Antibody substitutions against a WXG100 family protein

The target is a WXG100 family type VII secretion target from Verrucomicrobiota. Its binding site is a helical surface mixing charged, polar and hydrophobic side chains.

Target sequence: MSLAGQRSRIVGLTRELASHWERTRESWRDAQAQEFERKYLEEIHSGVSAAIAAMDQIDKQISKLRNDCG

Starting antibody Fv: VH: EVQLQESGPSLVKPSQTLSLTCSVTGDSITSGYWNWIRKFPGNKLEYMGYINYRGGTAYNPSLESRISITRDTSKNQYYLQLNSVTTEDTATYFCARLPPFSPDMYWGQGTTLTVSS VL: QAVVTQESALTTSPGETVTLTCRSSTGTVASRYFANWVQEKPDHLFTGLIGGDGIREPGVPARFSGSLIGDKAALTITGAQTEDEAIYFCALERFGRFVFGGGTKLTVL

Folding the sequences together gives this model.
């Protein structure tokens, strides 16, 4: 599995988590639910976003190395 | 090949309910996320919401009180209802398959709906 | 609610490299959002270019690439062609919700 394939998978899982959370929010709407979303779920999304950016940088460095070392 | 086609009335009066149909071919609506997006005069796009493979929905908070997205899996169609429309709801409406769980994006051709008395 | 900002218009020439940017009023893009890019041609012909994973959609020419640079998402067209004249929207995605930018009208002369 390439880094590109791994990015697609982790993005997909994050979106699935978001879908499950929307169902949960239909019946759990108090301050504790809002705190859970802000503290944990939003942080998971941010972590995935940062990982995608890092994977993009790694792919760029690998491509540059291949061109430079020929 | 996934294809999406919007259909419905082109004119709706203020305070009525806007109702549109998206007909999907080339894939089952039970296997993905199926979306509604609209484009206002002046080229502003607004994401409206989705219905997913299990029938779960999520809506843009700005529309949450007025919007409903439903589906009929036997017809492979999904639907948009927007209640209590005003002239500000005049737009071209698109159905689309967007991520997640699909590497591909497919957009319908759009249907223009005018809200006017 | 986040405001997503794109250049309103850019002009380039065939063969040149052009970069379109997308930023958020809430700060960084790379550590907060999945960035998606779509192209609109007349009449209302929308084509997905880059998904939230940063990967080109099937059938999208290799001259299109997406990246996350600091506080921005970027779409780069390496060797622009006249057929690339279009409006380009970014859609920043956070936890199942999307916000579209105002679109960049790209002219290729």
């Amino acid at each position: 599995m390439s880094l590109a394939g791994q990015r697609s998978r982790i993005v997909g899982l994050t979106r699935e988590l978001a879908s499950h959370w929307e169902r949960t929010r239909e019946s759990w709407r108090d301050a504790q639910a809002q705190e859970f979303e802000r503290k944990y779920l939003e942080e998971i999304h941010s972590g995935v976003s940062a990982a995608i950016a890092a994977m993009d940088q790694i792919d760029k460095q690998i491509s540059k190395l291949r061109n430079d070392c020929g | 090949e996934v294809q999406l086609q919007e259909s419905g009335p082109s004119l709706v009066k203020p305070s009525q309910t806007l109702s549109l149909t998206c007909s999907v071919t080339g894939d089952s609506i039970t296997s993905g996320y199926w979306n509604w997006i609209r484009k206002f005069p002046g080229n502003k796009l607004e994401y409206m919401g989705y219905i997913n493979y299990r029938g779960g929905t999520a809506y843009n908070p700005s529309l949450e009180s007025r919007i409903s997205i439903t589906r009929d899996t036997s017809k492979n169609q999904y639907y948009l209802q927007l209640n209590s429309v005003t002239t500000e709801d005049t737009a071209t409406y698109f159905c689309a398959r967007l991520p997640p769980f699909s590497p591909d994006m497919y957009w319908g051709q759009g249907t223009t709906l005018t809200v006017s008395s | 609610q986040a405001v997503v900002t794109q250049e309103s218009a850019l002009t380039t020439s065939p063969g040149e490299t052009v970069t379109l940017t997308c930023r958020s009023s809430t700060g960084t893009v790379a550590s907060r959002y999945f960035a998606n890019w779509v192209q609109e041609k007349p009449d209302h012909l929308f084509t997905g270019l880059i998904g939230g994973d940063g990967i080109r959609e099937p059938g999208v020419p290799a001259r299109f690439s997406g990246s996350l640079i600091g506080d921005k998402a970027a779409l780069t067209i390496t060797g622009a062609q006249t057929e690339d004249e279009a409006i380009y929207f970014c859609a920043l995605e956070r936890f199942g919700r999307f916000v579209f930018g105002g679109g960049t009208k790209l002219t290729v002369l």

H: and L: mark the antibody's heavy and light chains, each numbered sequentially, while target residues, such as R15 and H45, have no prefix. All structures and binding effects here are computed estimates that only experiments could confirm. Each step modifies the running best, initially the starting Fv, and is compared with it.

Step 1, H:Y53F + L:G54P, ranks far worse. The original residues, in CDR-H2 and CDR-L2, only graze E16 and R7 respectively, and the variant has no reliable pose. Such light contacts explain little, though proline may restrict a backbone that needs glycine's flexibility.

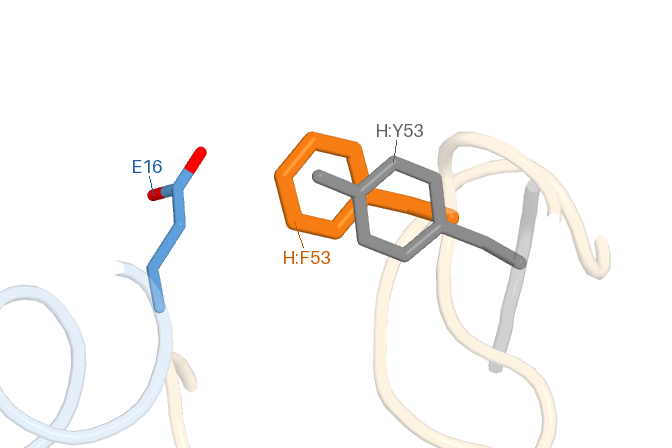
H:Y53F near E16, with the old side chain gray, the new one orange and target residues blue. In every panel, a dashed line is a polar contact in that particular model; a bond that most other predictions lack is treated as absent in the text.

Step 2, H:G55R + L:I55N, ranks better and becomes the running best. In CDR-L2, asparagine keeps isoleucine's contact with A4 and adds hydrogen bonds to the A4 backbone and R7. That polar fit plausibly helps. H:55 in CDR-H2 makes no steady contact before or after, but its contribution cannot be excluded.

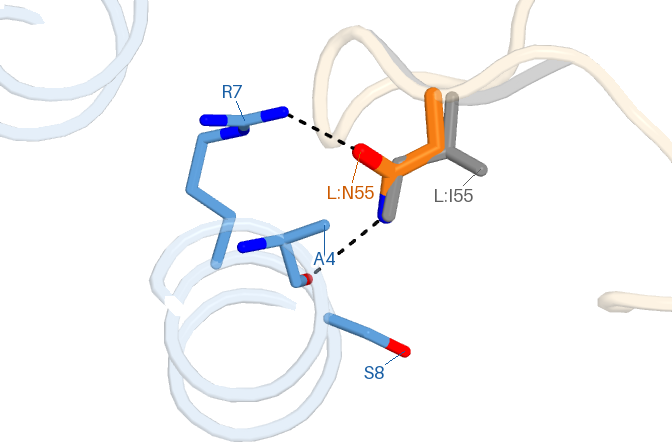
L:I55N beside A4, R7 and S8.

Step 3, H:F101Y + L:F34L, underperforms in silico. L:F34 in CDR-L1 nestles against V11, T14, H45, V48 and S49, and the smaller leucine loses T14 and V48. That may outweigh the gains in CDR-H3, where tyrosine touches G12 and hydrogen-bonds to E16.

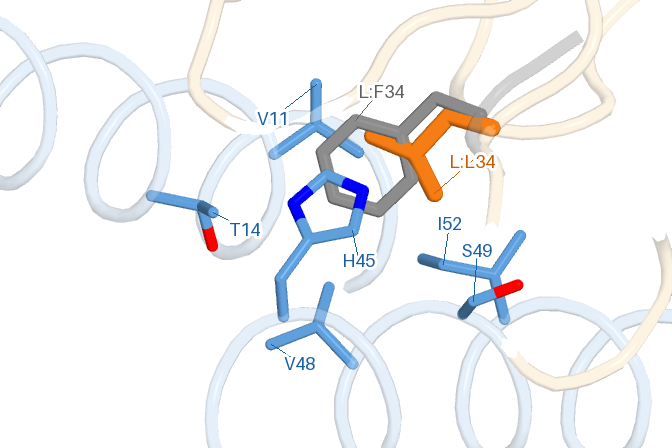
L:F34L among V11, T14, H45, V48 and S49.

In step 4, H:G56T + L:A30P ranks far worse. H:G56 in CDR-H2 only brushes R23, but L:A30 in CDR-L1 shares a backbone hydrogen bond with A50. Proline lacks an amide hydrogen and could disrupt this pairing, although the variant cannot be placed confidently.

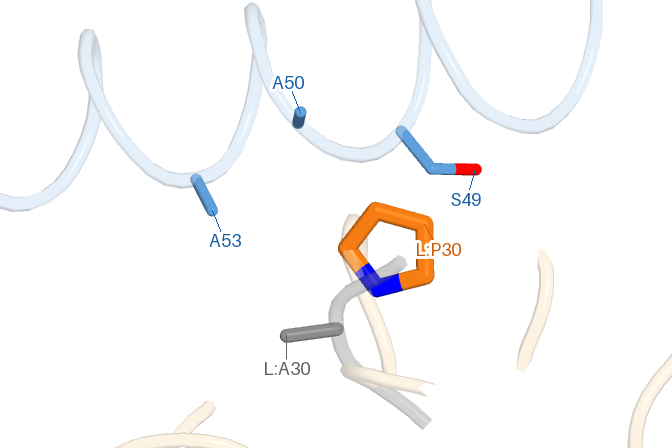
L:A30P near S49, A50 and A53.

Step 5, L:R32G + L:F34Y, is predicted to bind much more weakly. No dependable pose emerges. Glycine might loosen CDR-L1, where the L:R32 backbone bonds to H45, and tyrosine might push a hydroxyl into the partly hydrophobic patch around L:F34.

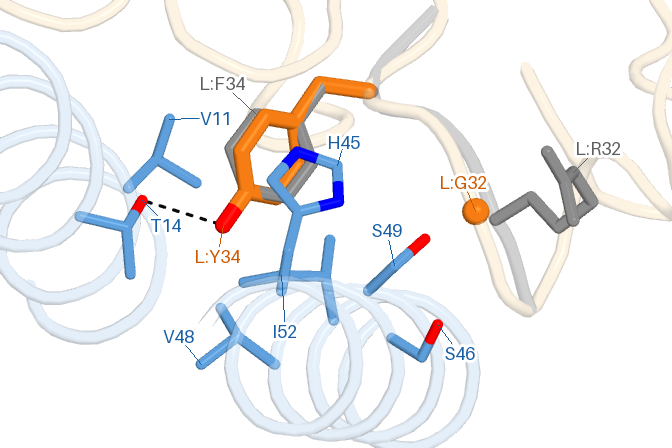
L:R32G + L:F34Y with V11, T14, H45, V48 and S49.

Step 6, L:F95L, outperforms the running best in silico and replaces it. This CDR-L3 side chain trades L17, A18 and W21 for E42 and H45, keeping L41 and the backbone bond to H45. Elsewhere, the H:R54 backbone gains a bond to R23. The smaller hydrophobic residue seems to sit more comfortably along the H45 helix.

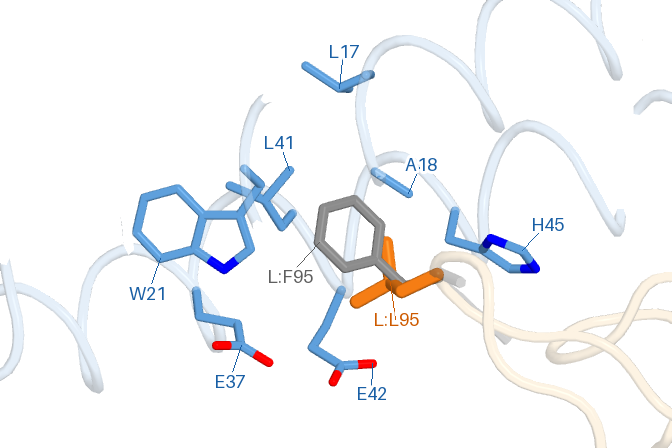
L:F95L among L17, A18, W21, L41, E42 and H45.

With H:F101Q + L:D53Y, step 7 ranks worse. Glutamine gives up contact with G12 and E16. In CDR-L2, tyrosine loses aspartate's hydrogen bonds to R7 and S8, instead reaching I52 and bonding to D56. The pose shifts and several heavy-chain hydrogen bonds disappear, losses the new contacts apparently cannot repay.

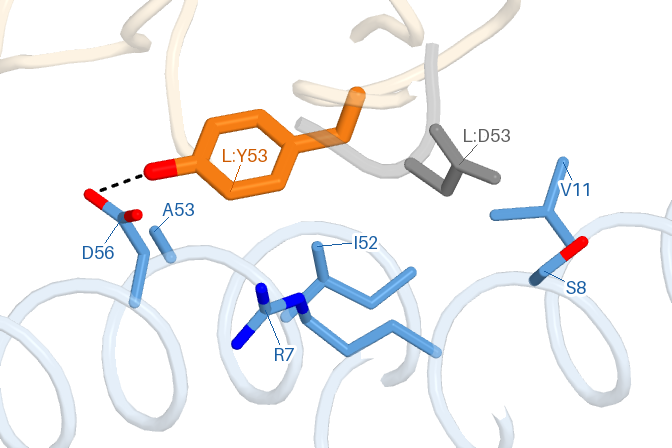
L:D53Y with R7, S8, V11, I52 and D56.

Step 8, L:N55I + L:L95F, ranks far worse. Isoleucine drops the hydrogen bonds to A4 and R7, while phenylalanine leans back toward A18 and W21. This double reversal supports the value of the asparagine and leucine together, without separating their shares.

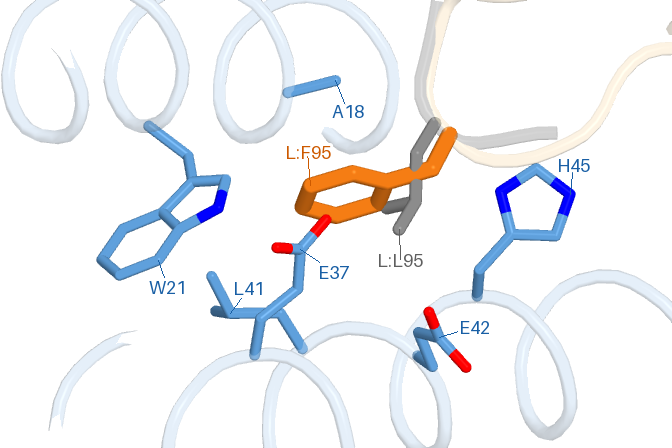
L:L95F among A18, W21, L41, E42 and H45.

Step 9, L:E93Q + L:L95R, underperforms heavily in silico. Its binding geometry is uncertain, but glutamine removes the charge behind the salt bridge from L:E93 in CDR-L3 to R15. Arginine also puts a long, charged side chain where leucine meets L41. Either could be costly.

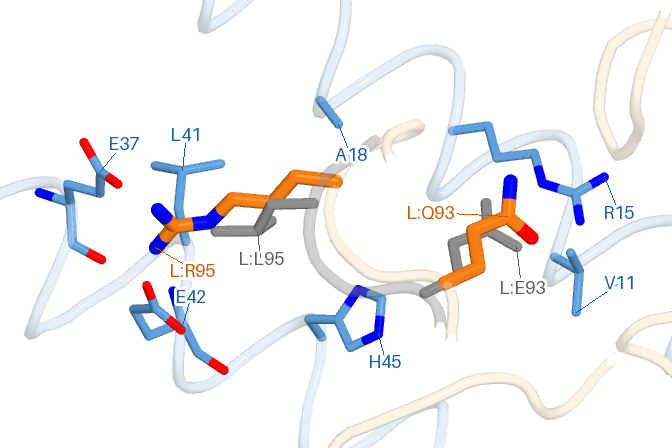
L:E93Q + L:L95R overlaid on the earlier pose, near R15, L41, E42 and H45.

Step 10, H:R54Y + L:G96V, is predicted to bind more tightly and is carried forward. In CDR-H2, tyrosine lies against R23 and E26 and bonds to the R23 backbone, perhaps also relieving repulsion between arginines. In CDR-L3, valine contacts A18 and E22, where glycine hardly reaches A18. H:Y33 and H:Y50 gain hydrogen bonds to S19 and E22, respectively. Both substitutions may contribute.

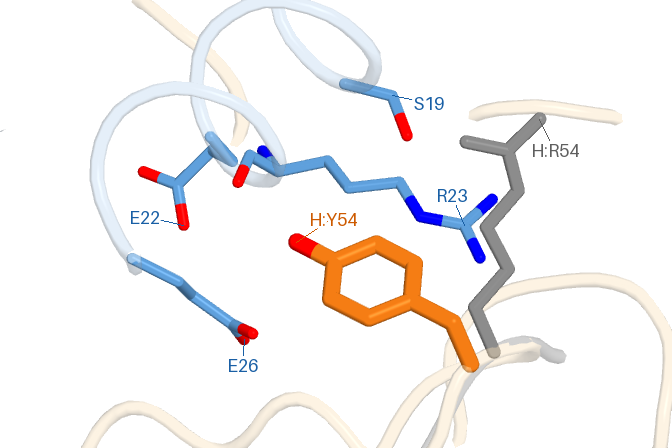
H:R54Y near S19, E22, R23 and E26, with the old binder overlaid on the new pose.

In step 11, L:F34Q + L:R94N ranks far worse. The pair removes both the ring against V11 and V48 and the CDR-L3 arginine that forms a salt bridge with E42 and a hydrogen bond to S46. Neutral amides probably replace these poorly, though there is no trustworthy pose to inspect.

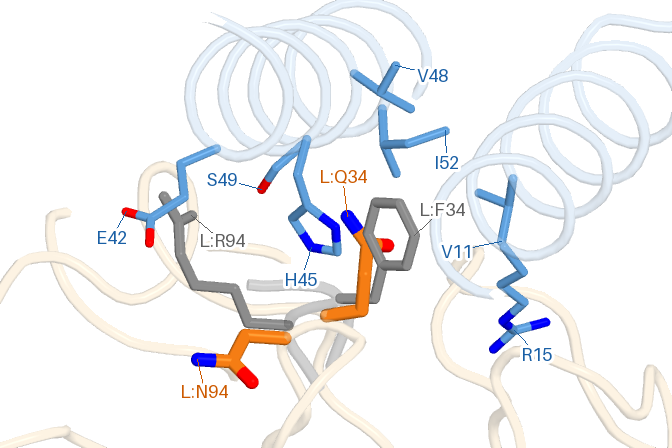
L:F34Q + L:R94N overlaid on the earlier pose, near V11, E42, H45 and V48.

Weaker binding is predicted for step 12, H:Y54R + L:R94Y. The restored heavy-chain arginine puts positive charge beside R23 and loses E26. L:Y94 still touches E42 and H45 and hydrogen-bonds to E42, but lacks the salt bridge and S46 bond. Charge matching appears poorer at both positions.

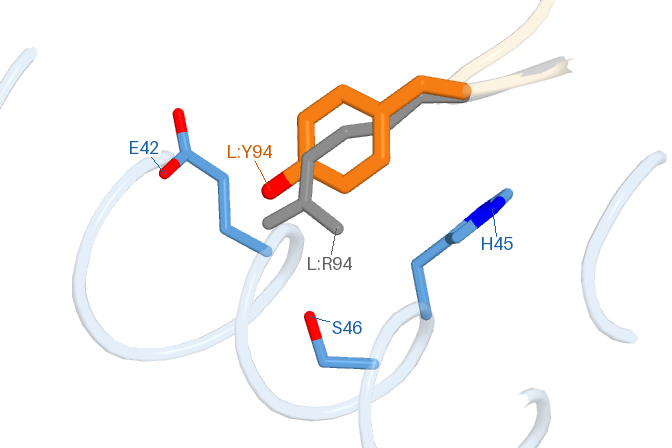
L:R94Y beside E42, H45 and S46.

Step 13, L:N36P + L:G52T, ranks far worse. L:N36 in CDR-L1 skims R15, and L:G52 in CDR-L2 skims V11 and R15. These contacts do not explain the drop, and the variant's placement is unresolved. Proline or branched threonine may distort the loops.

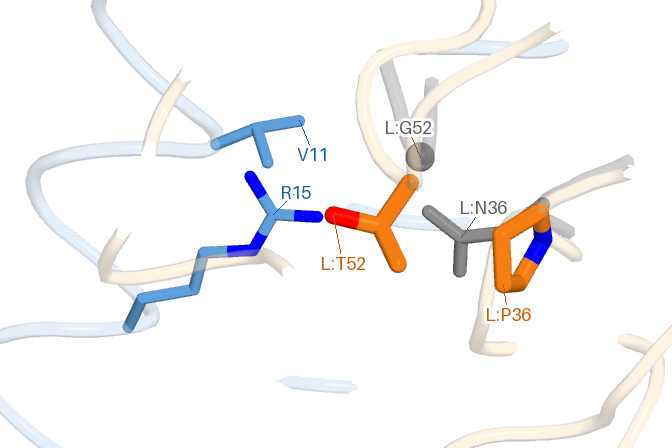
L:N36P + L:G52T overlaid on the earlier pose, near V11 and R15.

Step 14, H:P99L, underperforms in silico. This CDR-H3 proline rests against R15, which leucine scarcely reaches, and neighboring H:P100 loses its R15 contact too. Hydrogen bonds elsewhere are both gained and lost. Proline's rigidity probably helps hold the loop against the arginine.

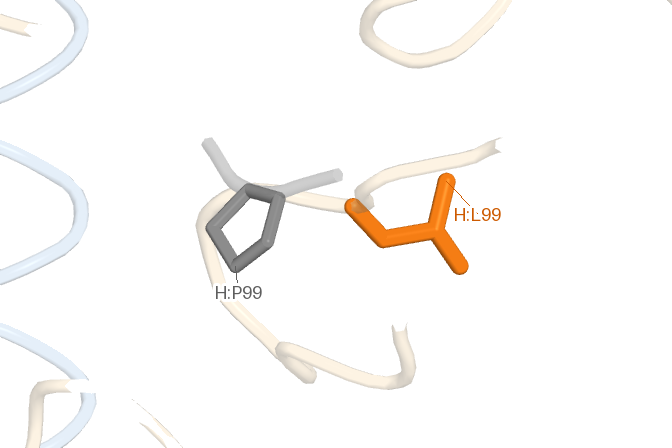
H:P99L, with the old binder overlaid on the new pose and no target residue close enough to draw.

Step 15, H:Y53T + L:E93D, is predicted to bind much more weakly. Aspartate keeps the R15 salt bridge and H45 backbone bond, and threonine loses only glancing contacts, so the size of the drop is not readily explained. Shorter side chains may disturb the surrounding fit, as H:Y50 and H:Y54 lose hydrogen bonds and H:P99 loses contact with R15.

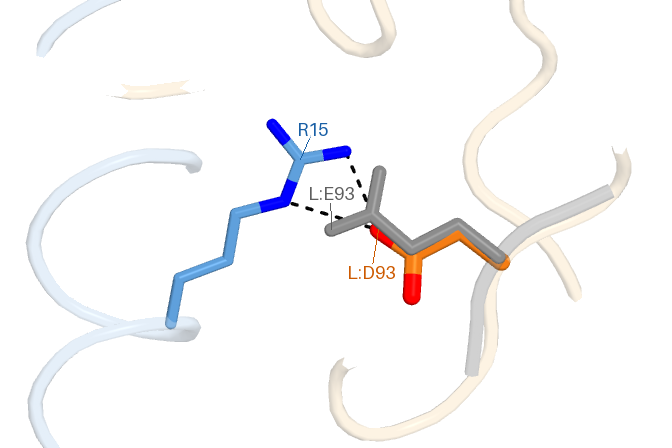
L:E93D beside R15.

In step 16, L:Y33L ranks far worse. The tyrosine bonds to S49 through its backbone, which leucine could also do, yet the variant finds no convincing pose. The ring may therefore support the shape of CDR-L1.

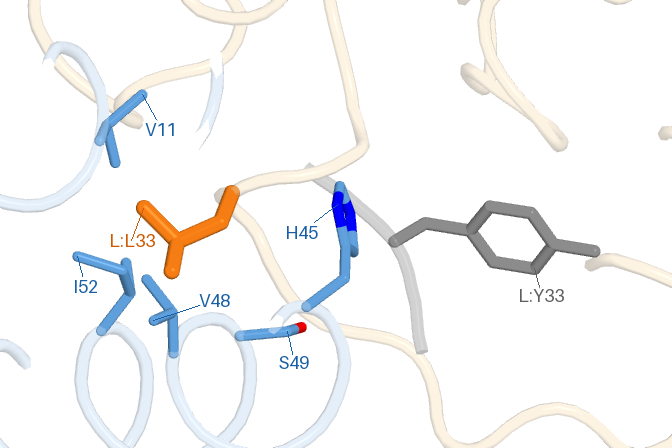
L:Y33L overlaid on the earlier pose, near V11, H45, V48, S49 and I52.

Step 17, H:A58S + L:V96L, ranks better and is kept. Leucine retains A18 and reaches R15 and S19 instead of E22, while H:58 in CDR-H2 has no persistent contact either way. The longer side chain may compensate for losing the H:Y50 hydrogen bond and L:R97 salt bridge to E22, though neither substitution is tested alone.

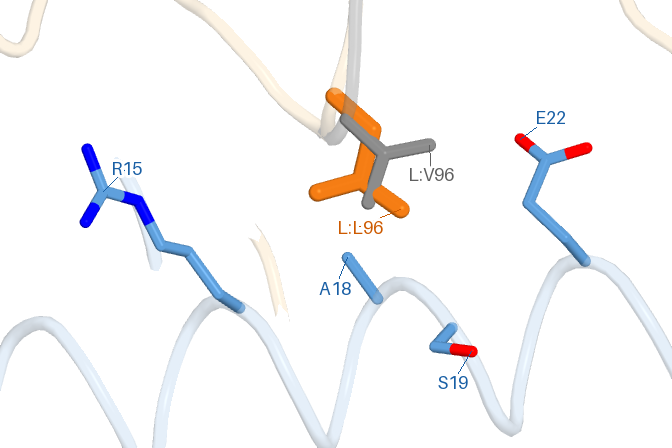
L:V96L among R15, A18, S19 and E22.

The overall best design comes from step 17 and carries H:R54Y + H:G55R + H:A58S + L:I55N + L:F95L + L:G96L. It ranks far better than the start, and its interface is confidently predicted.

Final sequence: VH: EVQLQESGPSLVKPSQTLSLTCSVTGDSITSGYWNWIRKFPGNKLEYMGYINYYRGTSYNPSLESRISITRDTSKNQYYLQLNSVTTEDTATYFCARLPPFSPDMYWGQGTTLTVSS VL: QAVVTQESALTTSPGETVTLTCRSSTGTVASRYFANWVQEKPDHLFTGLIGGDGNREPGVPARFSGSLIGDKAALTITGAQTEDEAIYFCALERLLRFVFGGGTKLTVL

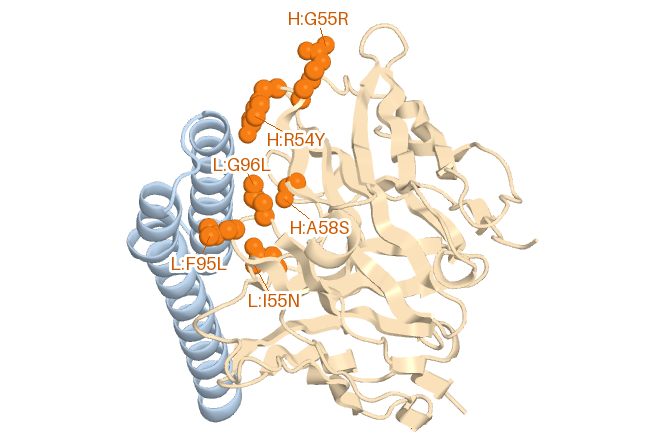
The final complex, with the target pale blue, the binder pale orange and side chains that differ from the start as orange spheres.

Against this target, the predictions favor an interface carried largely by the light chain. That means aromatic L:Y33, L:F34 against the V11 and V48 patch, and a CDR-L1 backbone free to bond with S46, S49 and A50. They also favor complementary charges, with L:E93 facing R15 and L:R94 facing E42, and leucine at L:95. Paired substitutions suggest polar L:D53 and L:N55 near R7, and leucine at L:96. On the heavy chain, the preference is for H:P99 against R15 and, less certainly, H:Y54 against R23 and E26.

The changes to avoid, on these predictions, are new prolines in CDR-L1 or CDR-L2, replacing L:Y33 or L:F34, neutralizing the R15 or E42 salt bridge, shortening L:E93, and positive charge at H:54. Apart from L:Y33, these cautions rest on paired substitutions, so the individual costs remain inferred.